Q: The target is an SCP2 domain-containing protein from Obtectomera: MGASQSEPVNISKAELVKRIKRRLSSVDVQKAKEVGGIFAFHVIKGTSVYSWTLDLNAVTVYEGEPEDEPDTVFTLTEHYFKQLVQGKEDPRSIMQAGRCSVTGDIMRAMKLEPYIRLD

The starting nanobody, numbered sequentially along its chain, is: EVQLQESGGGLVQAGGSLRLSCAASGRTFSIILMGWFRQAPGKEREFVAEIMIRTGDTYYADSVKGRFTISRDNAKNTVYLQMNSLKPEDTAVYYCAALALGGRFTSYWGQGTQVTVSS

A: All structures and binding effects here are a model's predictions, plausible guesses rather than measurements.

Q: What do F105Y and S107N do in the binder's CDR3?

A: Predicted binding is sharply reduced. F105 originally rests against the target's H42, V49 and T75, while S107 grazes T47. Both substitutions add polar bulk, but the variant cannot be placed reliably, so neither can be singled out.

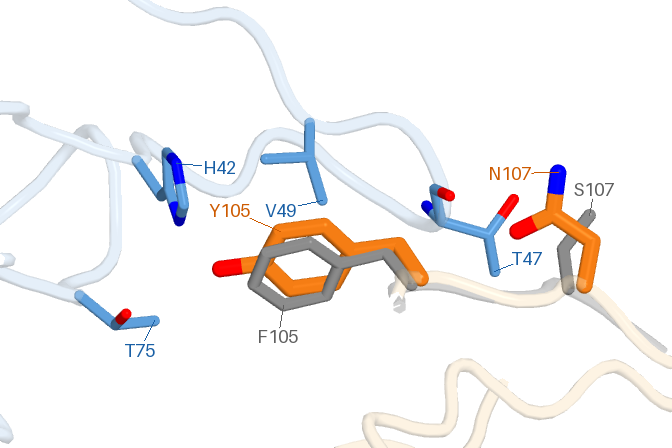
F105Y and S107N near the target's H42, T47, V49 and T75, with old side chains gray, new ones orange and target residues blue. Dashes in these pictures mark polar contacts in a single prediction; the text follows the consensus of the predictions, so the two can differ.

Q: What about Y59F in CDR2 with Y108N in CDR3?

A: Predicted binding is essentially unchanged, and the starting design remains the current lead. Without its hydroxyl, ring 59 still meets the target's H79 and also reaches Y80, suggesting the hydroxyl is dispensable. Neither residue at 108 makes lasting contact.

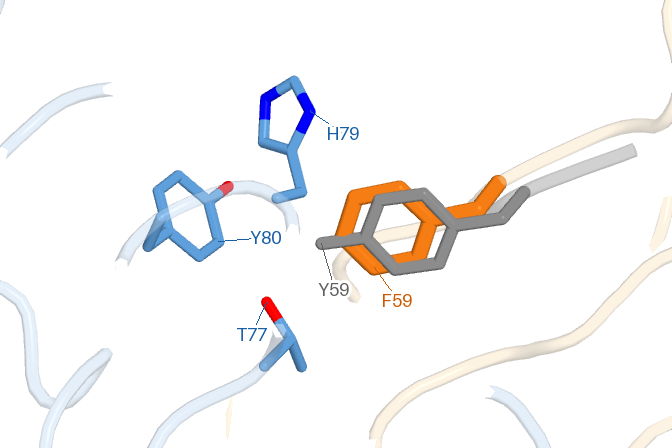
Y59F beside the target's T77, H79 and Y80.

Q: And S107N together with Y108N?

A: This variant ranks far lower, with no dependable binding arrangement. The old residues offer only S107's light touch on the target's T47, so their contacts don't explain the drop.

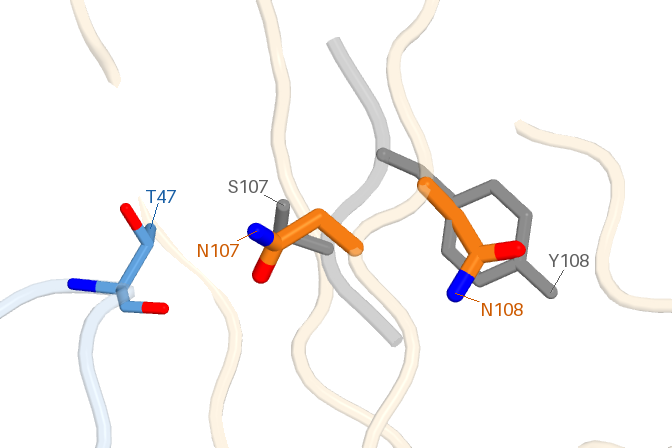
S107N and Y108N with the target's T47.

Q: How do R54K and Y59H in CDR2 fare with L99F in CDR3?

A: They fall far behind in the prediction, leaving the binder's placement uncertain. In the current lead, R54 hydrogen-bonds to the backbone of the target's G98, Y59 meets H79, and L99 nestles against I44, T47 and V49. Phenylalanine might crowd that last patch, though any of the three could be responsible.

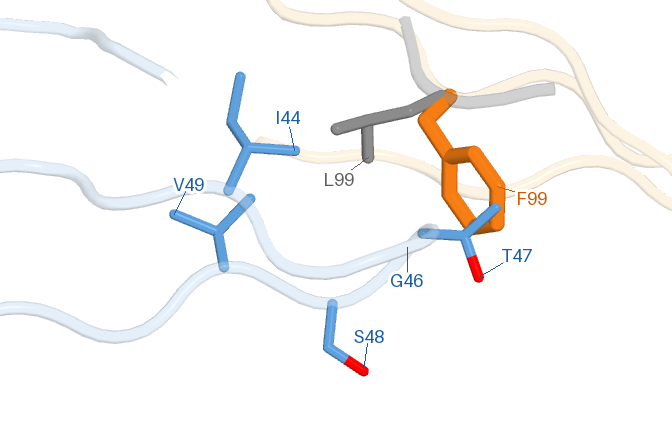
L99F by the target's I44, G46, T47 and V49.

Q: What happens with R54N in CDR2 and L101K in CDR3?

A: Predicted binding is improved, and this becomes the current lead. N54 gives up the hydrogen bond to the target's G98, and position 101 makes no persistent contact before or after. The binder shifts on the target, but these contacts don't account for the gain.

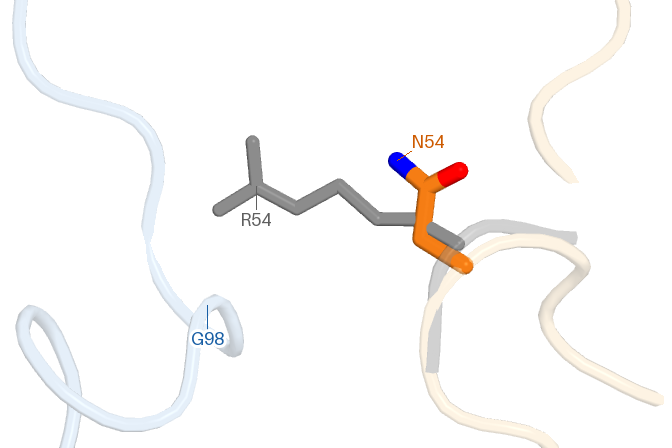
R54N near the target's G98.

Q: What about E50N and Y59S, both in CDR2?

A: The calculation strongly disfavors them and settles on no clear complex. E50 lies against the target's G46, and Y59 against H79. Losing a charge and an aromatic ring may leave too little to hold this loop in place.

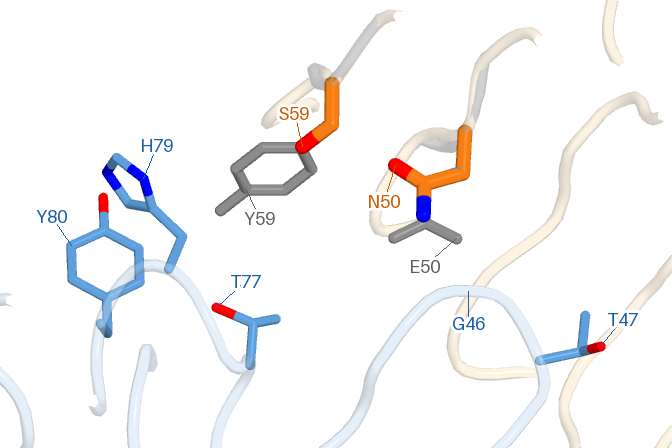
E50N and Y59S by the target's G46, T77, H79 and Y80.

Q: And M52L, T55E and D57Q in the same loop?

A: The variant underperforms badly in silico, with no trustworthy docking. Beforehand, M52 leans on the target's T77, T55 skims A97, G98 and R99, and D57 forms a salt bridge with R99. Neutral glutamine cannot keep that charge pairing, one plausible cost among three changes.

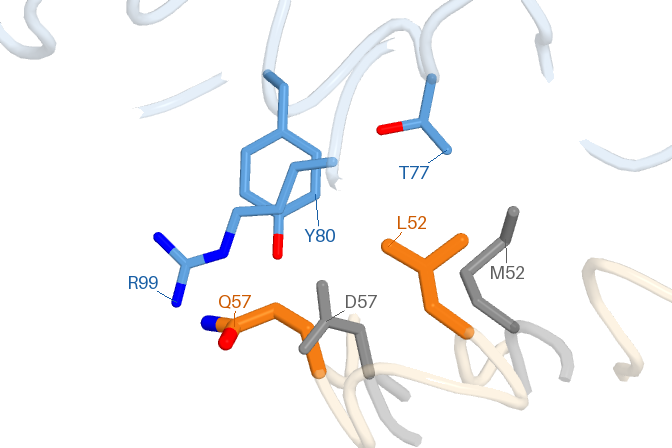
M52L and D57Q near the target's T77, Y80 and R99.

Q: How does the binder take T55P, Y59W and L99I?

A: It ranks much lower and has no well-defined position. Proline constrains CDR2 near the target's G98, tryptophan enlarges the ring facing H79, and isoleucine moves the branch point of the side chain against I44, T47 and V49. Each could spoil the fit.

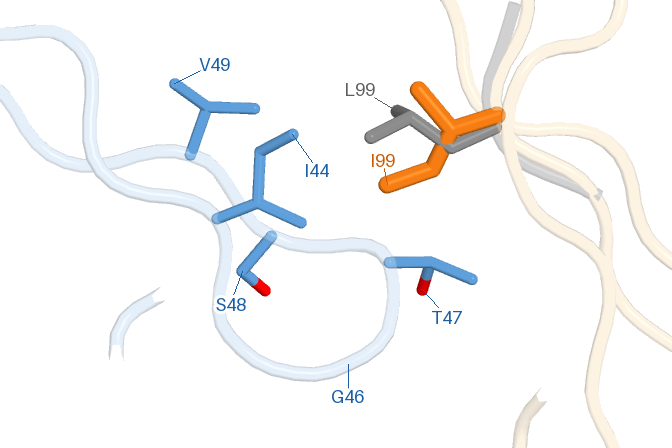
L99I by the target's I44, G46, T47 and V49.

Q: What comes of D57I, F105W and S107D?

A: Predicted binding drops steeply, and the new contacts are unresolved. Isoleucine cannot form the salt bridge to the target's R99, tryptophan may be too large for the H42, V49 and T75 patch, and aspartate brings a charge near T47. Their effects can't be separated.

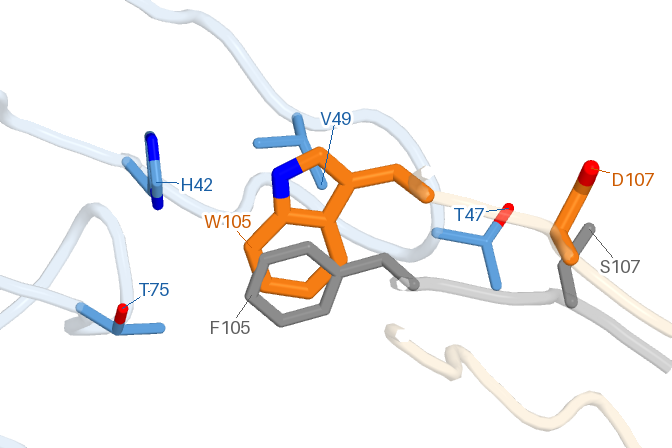
F105W and S107D near the target's H42, T47, V49 and T75.

Q: What about A98E, F105Y and S107A, all in CDR3?

A: This set comes out far behind, without a credible complex. The binder's A98 and S107 only brush the target's T47, while F105 covers H42, V49 and T75. A long, charged glutamate may not fit where alanine sits, but that is untested alone.

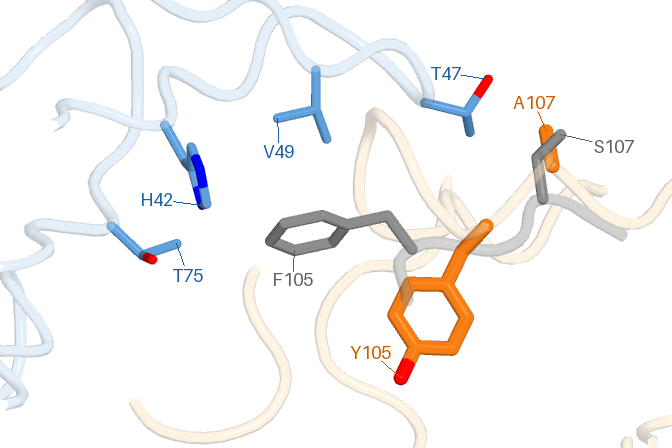
F105Y and S107A near the target's H42, T47, V49 and T75.

Q: And L33S in CDR1 with Y59H?

A: The pair is heavily disfavored, and the binder's orientation becomes uncertain. L33 lightly touches the target's I44, G46 and T47, and Y59 meets H79. Both replacements are smaller and more polar, which may cost hydrophobic contact.

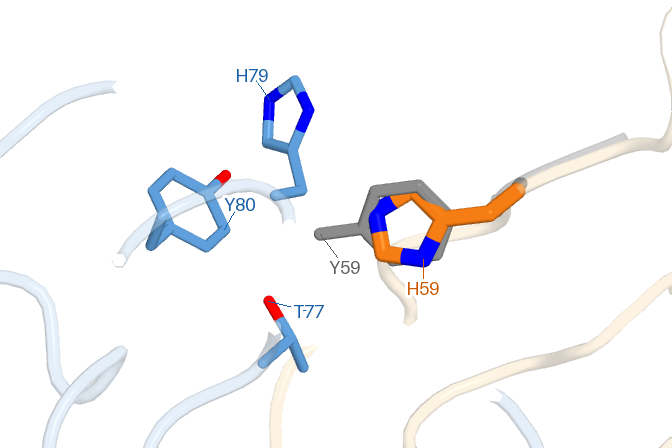
Y59H beside the target's T77, H79 and Y80.

Q: How about L33M with S107Y?

A: Predicted binding is greatly reduced, with no reliable fit. Both original residues lie at the edge of the target's T47. Methionine stays hydrophobic but changes shape, and tyrosine adds considerable bulk, so crowding is one possibility.

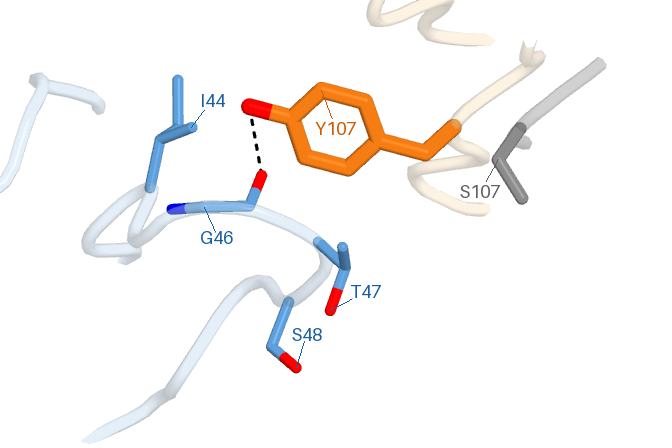
S107Y near the target's I44, G46, T47 and S48.

Q: What do Y59F and F105L give?

A: A variant that ranks far lower and docks ambiguously. Since Y59F was tolerated earlier, suspicion falls on leucine, which lacks the flat ring that F105 lays against the target's H42, V49 and T75.

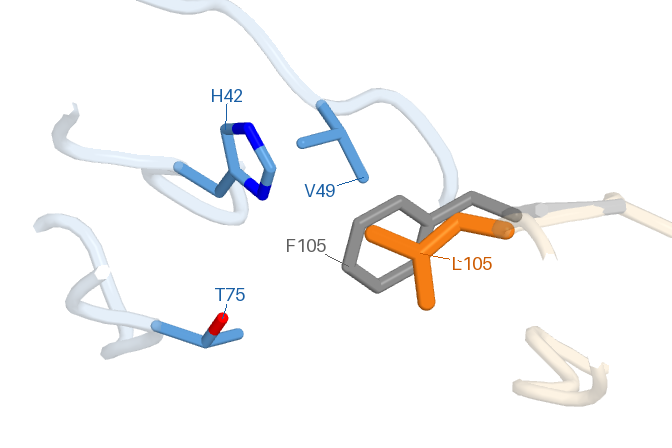
F105L by the target's H42, V49 and T75.

Q: And Y59F with F105Y?

A: This outperforms the current lead in silico and replaces it. F59 extends its contact from the target's H79 to T77 and Y80. Y105 stays against H42 and V49 and adds hydrogen bonds to H42 and T75. Only position 105 differs from the previous variant, so tyrosine is clearly favored over leucine, probably because a ring with a polar tip suits this partly polar patch. The earlier variants with F105Y had different companions, including changes at 107.

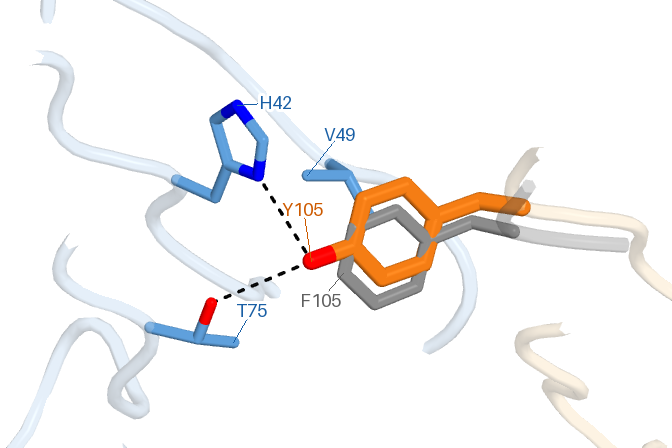
F105Y by the target's H42, V49 and T75.

Q: What follows from F59R and S107D?

A: They underperform by a wide margin, and no convincing complex emerges. Arginine replaces the ring lying against the target's T77, H79 and Y80, and aspartate again sits near T47. Either charge could be costly to bury.

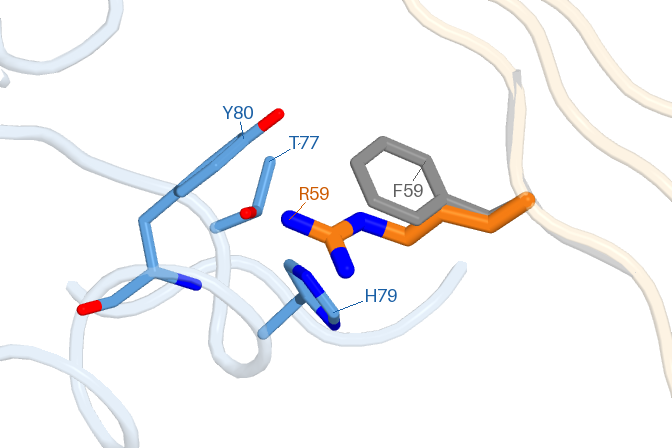
F59R beside the target's T77, H79 and Y80.

Q: What about A98T, S107N and Y108N in CDR3?

A: They come out ahead in the prediction and are carried forward. T98, like alanine, only grazes the target's T47. N107 goes from serine's faint contact to a hydrogen bond with T47's backbone, a backbone-to-backbone bond with E7, and contact with V9. Position 108, previously uninvolved, now touches and hydrogen-bonds to S6, while Y105 loses its bond to T75.

The gain plausibly comes from engaging the target's N-terminal strand. The same two asparagines did badly in the starting design, so they appear to depend on T98, the substitutions adopted since, or both.

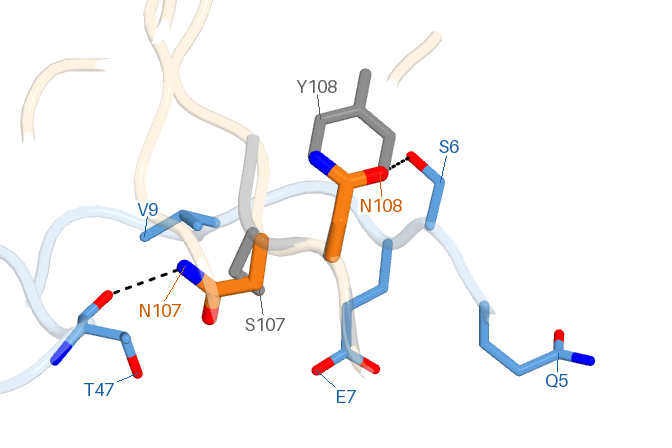
S107N and Y108N by the target's Q5, S6, E7, V9 and T47.

Q: Which design ranks highest overall?

A: That last variant, which ranks far above the start and has a confidently predicted interface. It carries R54N, Y59F, A98T, L101K, F105Y, S107N and Y108N: EVQLQESGGGLVQAGGSLRLSCAASGRTFSIILMGWFRQAPGKEREFVAEIMINTGDTFYADSVKGRFTISRDNAKNTVYLQMNSLKPEDTAVYYCATLAKGGRYTNNWGQGTQVTVSS

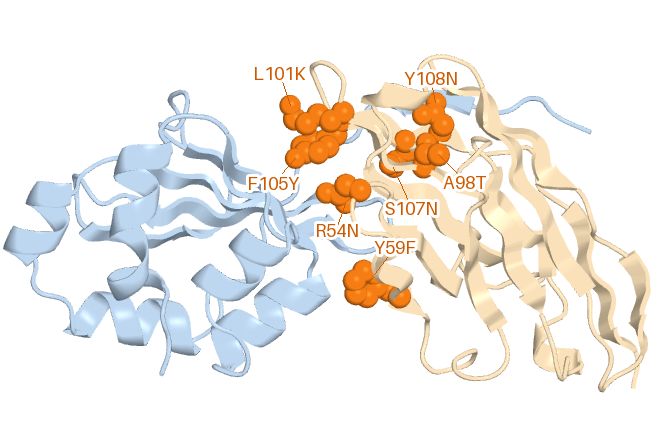
The final complex, with the target pale blue, the binder pale orange and side chains that differ from the start as orange spheres.

Q: What does this target want from a binder?

A: The predictions favor backbone pairing along its N-terminal strand, with the binder's Y105, N107 and W109 bonding to the target's V9, E7 and Q5. Modest polar side chains at 107 and 108 add hydrogen bonds in the final setting, and framework residues E1, L4 and Q111 also engage this end of the target.

Nearby, they favor tyrosine at 105 against the target's V9, I11, H42 and V49, and leucine at 99 against I44, T47 and V49. The binder's F37 and E50 cover the loop around G46. In CDR2, the preferred set is methionine at 52 against T77, phenylalanine or tyrosine at 59 by H79, and aspartate at 57, bridging to R99 and hydrogen-bonding to Y80.

The calculation disfavors variants that remove the charge at 57, put small, charged or oversized residues at 59, reshape 33 or 99, use leucine or tryptophan at 105, or place aspartate or tyrosine at 107. These changes all came in combinations, so most of the warnings are tentative, and a substitution disfavored in one setting may be favored in another.